The target is a MurR/RpiR family transcriptional regulator, possibly a single domain of the full protein.

Target sequence: MADILNIIHSKKAQMPKKEQFLAEYISNNIKTVIKSSIQKLSKDTGISTATIVRFCQEIGVDGFSELKLELAALQLPKEPAEYDEIDIGEDVSSIKDKMATRFKSVIDITKSGIDEKTISKLVKEINQASRILAYGVGASGLVANDLYQKFLRLGKAITYTTDFHIAATEIGNFTPNDILILISNQGMTTEISDLLEVGKSVGIKTVLLTAQPRTAIAKKADLVLLTQDIGEPKIRSGATTSMISQLFVVDVLVFAYISRCSDKVFENLKRSNKTTLIHKNKKRGK

Starting minibinder: MRRFNIKRLSPRQRERRAASIRELARDLLASGDDLPEREAIAFLYDRLFGGDINIEFFRLLAQ

A model of the two together, with the target as the first chain:
């Protein structure tokens, strides 16, 4: 539970303008603030230490040190499931329970982290886009492929690749009405940084799905959709809960697009279903 | 929000939570503010477990 953040949000509109800015800064930079002295926070925000003290009083904490303790407490583990490991020799019944609990937890946390305004803005951009490229590697590449297939069925001009050089070549020919959608859980690879730079130089819209939204690399993107990384089981063959989070965000986006753009989407779905039915009938018509 | 029942945690879960508390306490101390490490650890422990006392877990925190 983000009790101190909830208090900040509930009181923000009633605060003076400088305190509203401070509230926004703290909410977006929690880990940095935890590591900061009051003097460093003052320097970084341009807000006096006296104003920071008044902000703390307004939200009901006794000074900046107590605010940092409350922010640090928000970083503590929240759900028991994210801490249950799978042991060697564990039976299938127990594995089912542990995986179900992890998946439910990551879905709830992912739901809470999705910014509705960002989804609405991206839906509008996708509706207007001439071309879309989806990019990701590894497990994020599987999610990029899922996004690609779903929007392809909805009639969008979309392509997909896991190859950096193909992606860079394709977006090099893009125009301002085109979109690059990048999926990267850590969002910290040189490939992601380089593709964002290429996209900026061409002037296209860049979108990043990531669990690390406040990195210098993530800040280069025009839009960031937050995914979640609640930790993977130590015994695993690849990404598990982080992939579920990414797939959930993709489906929220896809269904938000369907809901907003229903008339044109419905006609495209009817055409796609008709084409598939023709193929099926040739196989069965015998 | 539910607080964890420390008795239901596995040894690995206890160690992970102890590591999380130690890491956050170090982050708080890195600020240079005059906040004792023991106070930060006690606060985070109480927030996670609600004052439930476990001697084995306190030994993990001391590591």

All structures and changes in binding described here are computational predictions, not laboratory measurements.

## Variant 1: R17K and S31P

Swapping R17K and S31P, both in the binder's first helix, is predicted to be harmful. In the starting design, which is the first baseline, Arg17 grazes target Pro77, Glu79 and Pro80, while Ser31 rests against target Lys35 and Ser36 and hydrogen bonds to Lys68. The variant cannot be placed reliably. Proline lacks both the hydroxyl and the backbone NH of serine, so it may disturb this part of the helix.

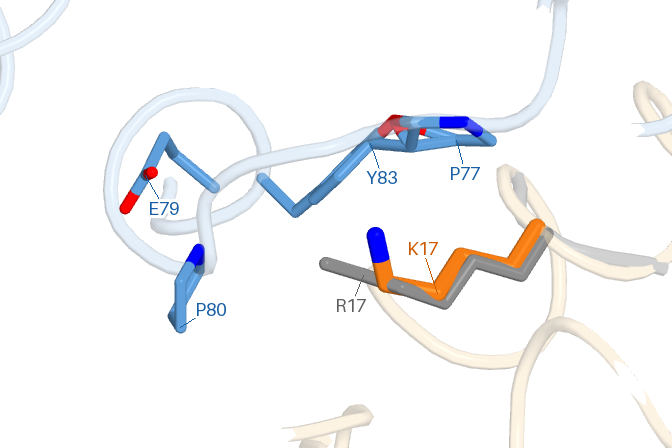
R17K is overlaid on the earlier pose near target Pro77, Glu79 and Pro80, with the old side chain gray, the new one orange and target residues blue. Here and below, any dashes link polar atoms that lie close in one sampled model; the description keeps to bonds found in a majority of the models.

## Variant 2: Q13F and S31K

With Q13F and S31K in the first helix, predicted affinity decreases. Binder Gln13 hydrogen bonds to target Asp84, which phenylalanine's ring cannot do, and a lysine at 31 would bring positive charge toward target Lys35 and Lys68. Either could be responsible, and the new pose is too uncertain to tell.

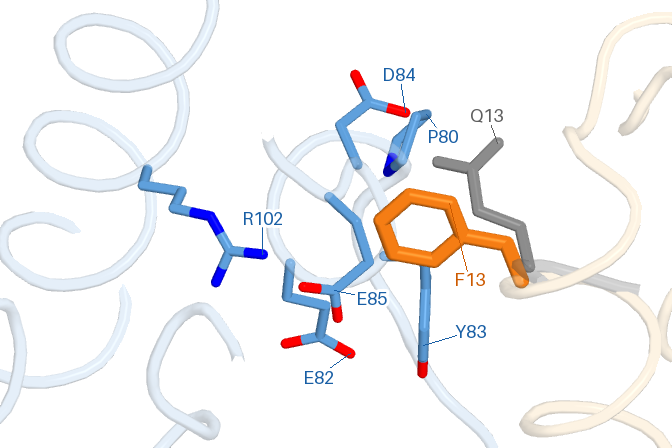
Q13F is overlaid on the earlier pose, with target Pro80, Tyr83 and Asp84.

## Variant 3: F4Y and D27Y

The modelled interface deteriorates with F4Y and D27Y. Phe4, in the binder's opening loop, lies against target Pro77, Glu79 and Pro80, and Asp27 in the first helix meets target Lys35. No dependable pose emerges, but replacing an acid beside a lysine with a bulky neutral ring is a plausible cost.

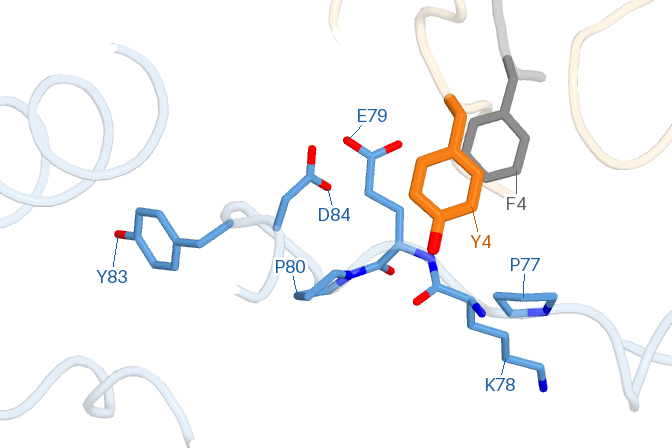
F4Y is shown with target Pro77, Glu79 and Pro80.

## Variant 4: Q13M and A30G

Combining Q13M and A30G in the first helix is expected to reduce affinity. Methionine cannot reproduce the hydrogen bond from Gln13 to target Asp84. Binder Ala30 only brushes target Lys35, though glycine there could loosen the helix. The variant's placement is unresolved, so both explanations are tentative.

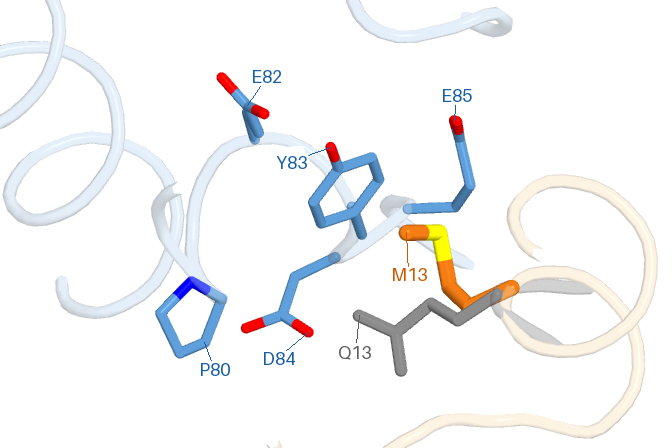
Q13M is overlaid on the earlier pose, with target Pro80, Tyr83 and Asp84.

## Variant 5: L24I, L35A and L44I

The swaps L24I, L35A and L44I are together predicted to be harmful. The binder's leucines cover a largely nonpolar stretch of target helix: Leu24 in the first helix meets Gln75 and Leu76, Leu35 in the following loop meets Leu69, and Leu44 in the second helix meets Ala72, Ala73 and Leu76. Alanine shortens the reach and isoleucine branches closer to the backbone, which may spoil the fit, although no reliable pose confirms this.

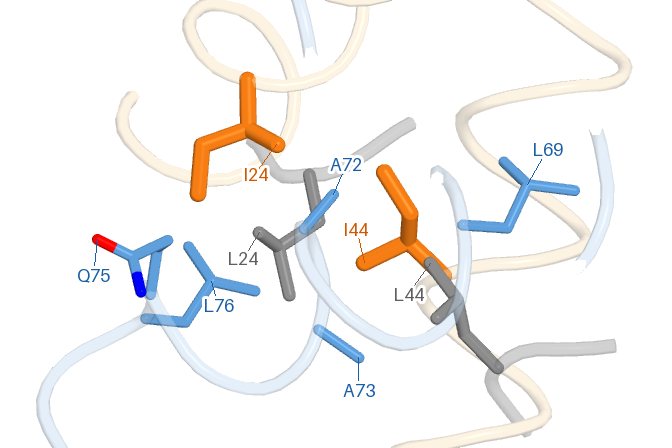
L24I and L44I are shown with target Ala72, Ala73, Gln75 and Leu76.

## Variant 6: L28V and A40V

Predicted affinity increases with L28V and A40V. In the binder's first helix, Leu28 lies against target Ile34, Lys68, Leu69 and Ala72; Val28 gives up that packing but hydrogen bonds to Lys68 through its backbone. In the second helix, Val40 reaches target Leu69, which alanine only skimmed. Binder Ser31 also gains contact with target Ser37, suggesting that a smaller residue at 28 lets the helix settle differently. This variant becomes the baseline.

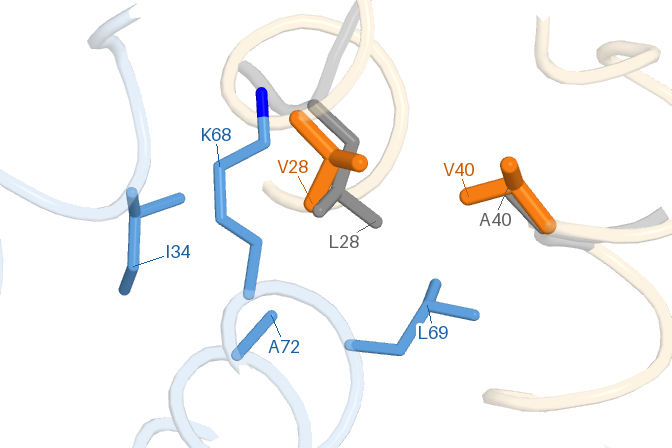
L28V and A40V are shown with target Ile34, Lys68, Leu69 and Ala72, the old binder overlaid on the new pose.

## Variant 7: R12W, E23L and L44V

The modelled interface deteriorates sharply with R12W, E23L and L44V. Arg12 and Glu23, in the binder's first helix, have no consistent target partner in the baseline, whereas Leu44 covers target Ala72 and Ala73. The variant finds no credible pose. Valine, like isoleucine earlier, may fit poorly at 44, and trading charged residues for greasy ones could add to the damage.

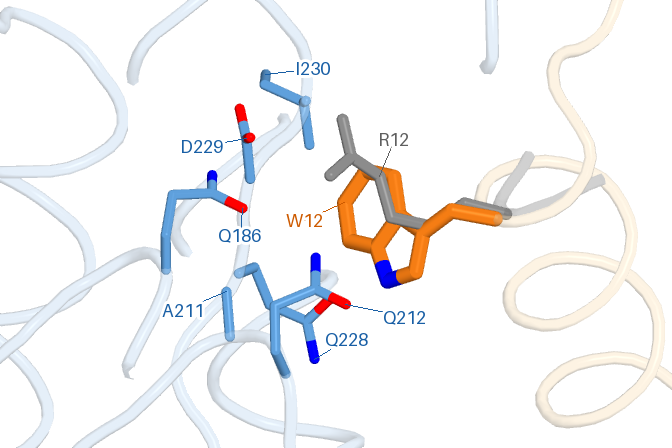
R12W is overlaid on the earlier pose, with target Gln186, Gln212 and Asp229.

## Variant 8: R17Q and F43L

Introducing R17Q and F43L is expected to reduce affinity. Gln17 contacts target Pro77, where arginine grazed Glu79 and Pro80, and Leu43 in the second helix retains phenylalanine's contact with target Leu69. The binder shifts, bringing its Phe4 against target Lys78 and its Arg8 against target Ile109, but losing the bond from Val28 to target Lys68. The new contacts apparently do not compensate.

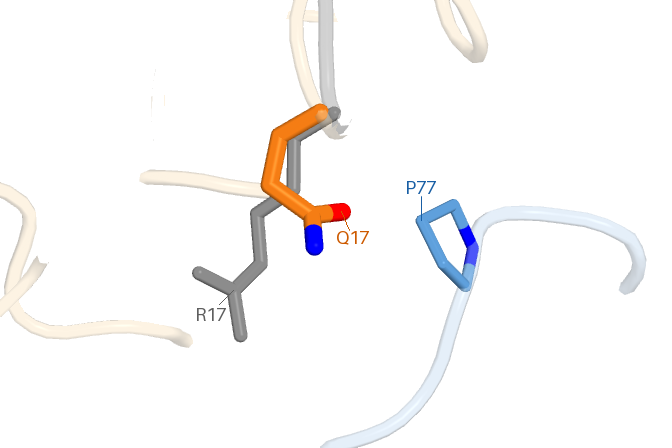
R17Q is shown with target Pro77, the old binder overlaid on the new pose.

## Variant 9: Q13L, D27Y and L35Q

Predicted affinity decreases steeply with Q13L, D27Y and L35Q. Binder Gln13 has no stable partner in this baseline, while Asp27 meets target Lys35 and the loop residue Leu35 now sits against target Ser65. With no trustworthy pose, the cause is unclear, though removing the acid beside Lys35 again accompanies a loss.

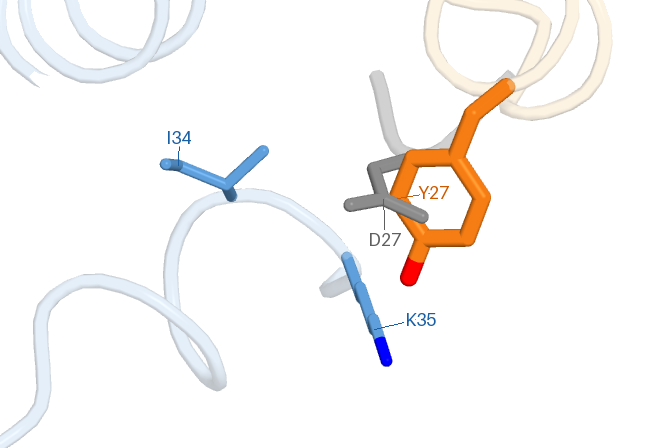
D27Y is overlaid on the earlier pose, with target Ile34 and Lys35.

## Variant 10: R17Y, A30E and S31G

The first-helix swaps R17Y, A30E and S31G are jointly predicted to be helpful. Where arginine made only glancing contact, Tyr17 lies against target Pro77 and Pro80 and hydrogen bonds to the backbone of Glu79; aromatic rings often pair well with prolines. Glu30 reaches target Lys35 more fully than alanine did, with a complementary charge.

Gly31 gives up serine's contacts with target Ser36, Ser37 and Lys68, but forms a backbone-to-backbone hydrogen bond with Lys35. Having no side chain may permit a close approach that proline and lysine would obstruct. All three swaps enter the baseline.

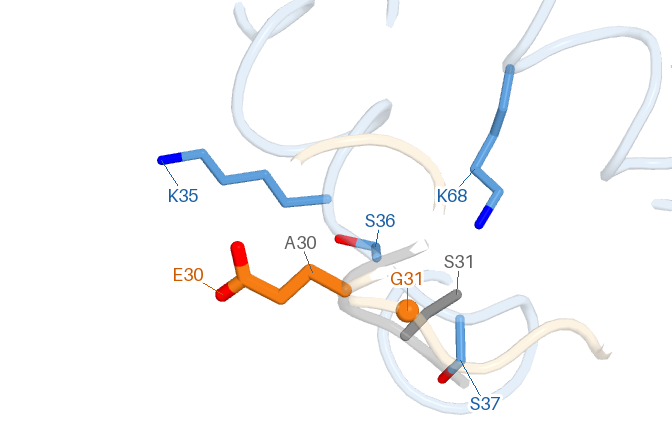
S31G and A30E are shown with target Lys35, Ser36, Ser37 and Lys68, the old binder overlaid on the new pose.

## Variant 11: S20H, L24Q, D27N and V28L

With S20H, L24Q, D27N and V28L along the first helix, the modelled interface deteriorates. His20 keeps serine's contact with target Pro77, and Asn27 stays against target Lys35 without a negative charge. Gln24 retains target Gln75 but loses the nonpolar Leu76. Leu28 recovers its original packing at the expense of the backbone bond to target Lys68. That bond may matter more than bulk, though the other swaps offer competing explanations.

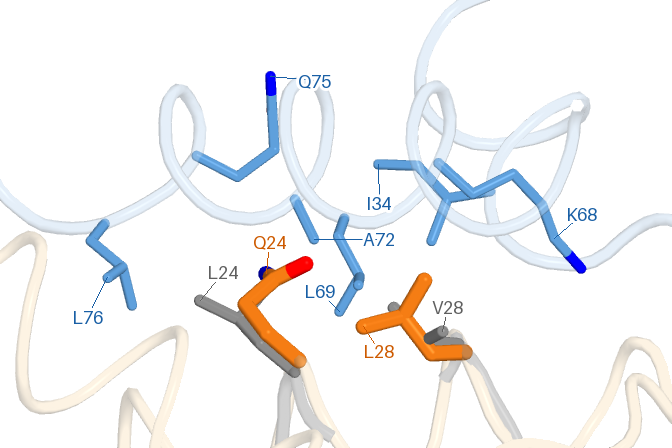
V28L and L24Q are shown with target Lys68, Ala72, Gln75 and Leu76, the old binder overlaid on the new pose.

## Variant 12: Q13I and L48F

The pair Q13I and L48F is expected to reduce affinity greatly. In the current baseline, Gln13 hydrogen bonds to the backbone of target Ala81, whereas isoleucine finds no lasting partner. Phe48, in the second helix, adds target Pro77 to leucine's contact with Leu76, and the pose moves. The lost hydrogen bond or the ring's bulk could underlie the decline.

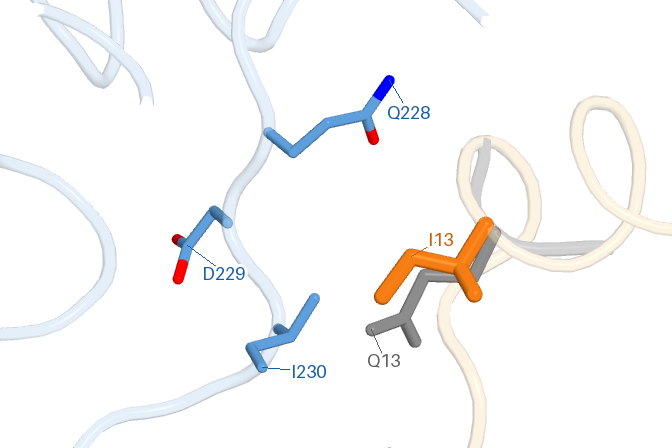
Q13I is shown with target Gln228, Asp229 and Ile230, the old binder overlaid on the new pose.

## Variant 13: F4H and I21A

Together, F4H and I21A are predicted to be very harmful. Binder Phe4 rests on target Lys78, Glu79 and Pro80, but the more polar histidine only skims this loop, suggesting that a hydrophobic side chain suits it better. Position 21 in the first helix touches target Leu76 lightly either way, so the contacts reveal little about alanine's effect.

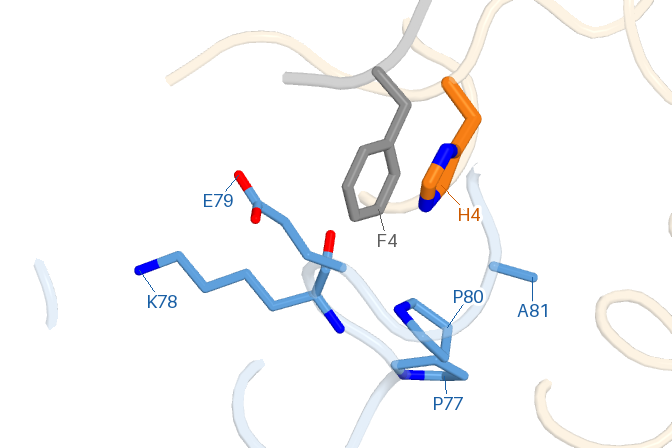
F4H is shown with target Lys78, Glu79 and Pro80.

## Variant 14: E30D and F43L

Predicted affinity decreases markedly with E30D and F43L. The shorter Asp30 keeps its charge but scarcely reaches target Lys35, so length seems to matter. Leu43 still meets target Leu69, leaving no visible explanation there, although this is another unfavorable variant lacking the binder's Phe43 ring.

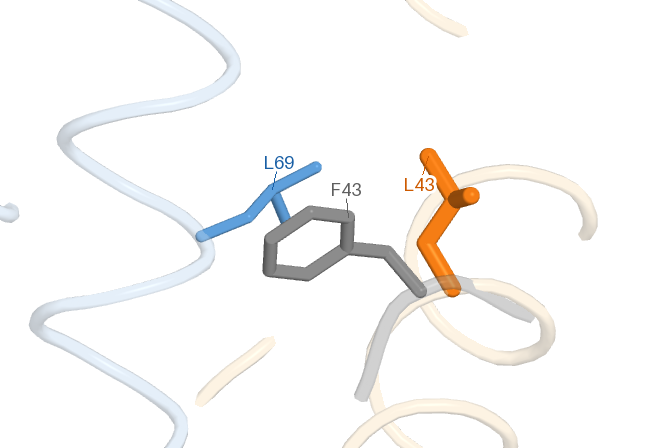
F43L is shown with target Leu69, the old binder overlaid on the new pose.

## Variant 15: G32D, V40A, L48R and F58Y

The combination of G32D, V40A, L48R and F58Y is expected to enhance affinity. Binder positions 32, in a loop, and 58, in the third helix, have no persistent target contact before or after. Ala40 largely withdraws from target Leu69, so valine is evidently dispensable here. Arg48 preserves the contact with target Leu76, probably through the nonpolar stem of its side chain.

The pose shifts: binder Met1 meets target Ala73, Tyr17 bonds to the backbone of target Pro77 and Lys78, and Leu35 leaves target Ser65. This repositioning may explain the gain, which cannot be assigned to one swap. All four are carried forward.

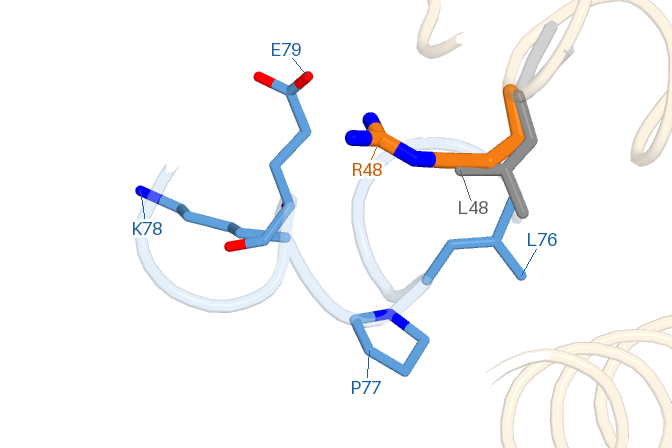
L48R is shown with target Leu76, Pro77 and Lys78, the old binder overlaid on the new pose.

## Variant 16: R2H, F4R and Y17K

The modelled interface deteriorates severely with R2H, F4R and Y17K. In the opening loop, position 2 has no steady partner either way, and Arg4 loses phenylalanine's contact with target Glu79. Lys17 keeps a bond to the backbone of target Pro77 and adds a salt bridge to Glu82, but forfeits the ring's packing against Pro77 and Pro80.

As the binder moves, its Arg16 pairs with target Glu79, Ile21 reaches Leu76 and Leu9 trades Pro80 for Glu82, while Met1 and Ser20 lose their contacts. Salt bridges appear to be a poor substitute for covering the prolines.

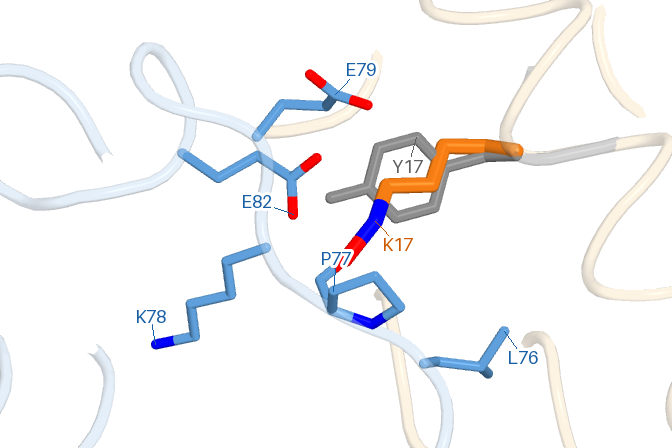
Y17K is shown with target Pro77, Lys78 and Glu82, the old binder overlaid on the new pose.

## Variant 17: F4L and R16H

With F4L and R16H, predicted affinity increases. Leu4 sits against target Pro80 rather than Glu79, a sensible nonpolar match. In the first helix, His16 brushes target Pro77 and Ala81, where arginine had no regular contact. Binder Tyr17 exchanges its bond to the backbone of target Lys78 for one to Glu79, Ile21 gains target Leu76, and Ser20 leaves target Pro77. Both swaps are retained.

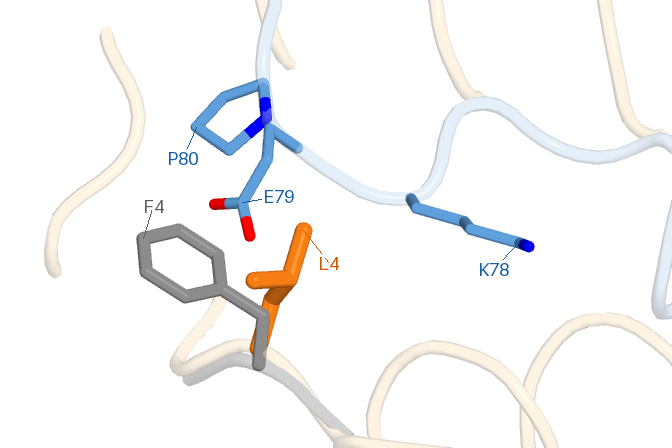
F4L is shown with target Lys78, Glu79 and Pro80, the old binder overlaid on the new pose.

## The resulting design

Variant 17 is the best design overall, with a confidently modelled interface and a predicted affinity far above that of the start. It carries F4L, R16H, R17Y, L28V, A30E, S31G, G32D, L48R and F58Y.

Final sequence: MRRLNIKRLSPRQREHYAASIRELARDVLEGDDDLPEREAIAFLYDRRFGGDINIEFYRLLAQ

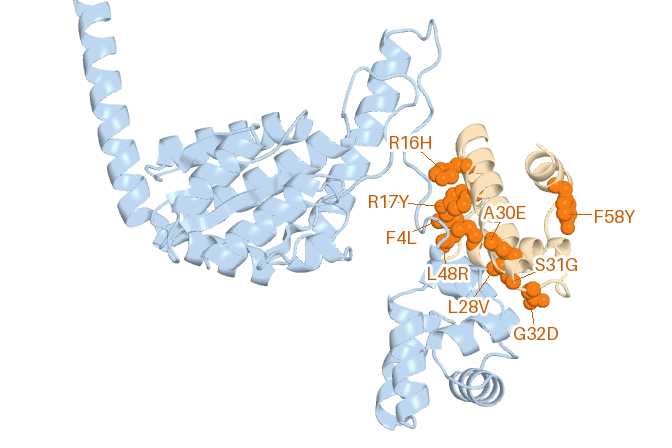
The final complex has the target in pale blue, the binder in pale orange and side chains that differ from the start as orange spheres.

## What the target wants

Because swaps always came in groups, preferences at single positions are inferences. Along the target helix from Lys68 to Gln75, and at adjoining Leu76, the predictions favor nonpolar cover from binder Leu24, Leu35, Phe43 and Leu44. Compact Val28 bonds through its backbone to Lys68, and Arg47 forms a salt bridge with Glu70. Around target Lys35, they favor acids at binder positions 27 and 30, with glutamate's reach at 30, and glycine at 31.

At the target loop containing Pro77 and Pro80, they favor nonpolar packing combined with hydrogen bonds to the backbone. Binder Leu4 supplies packing, while Tyr17, Gln13 and Arg48 supply both in the final model.

The predictions argue against hydrophobic replacements at 13, histidine, arginine or tyrosine at 4, lysine or glutamine at 17, neutral residues at 27, proline or lysine at 31, leucine at 43, and isoleucine or valine at 44.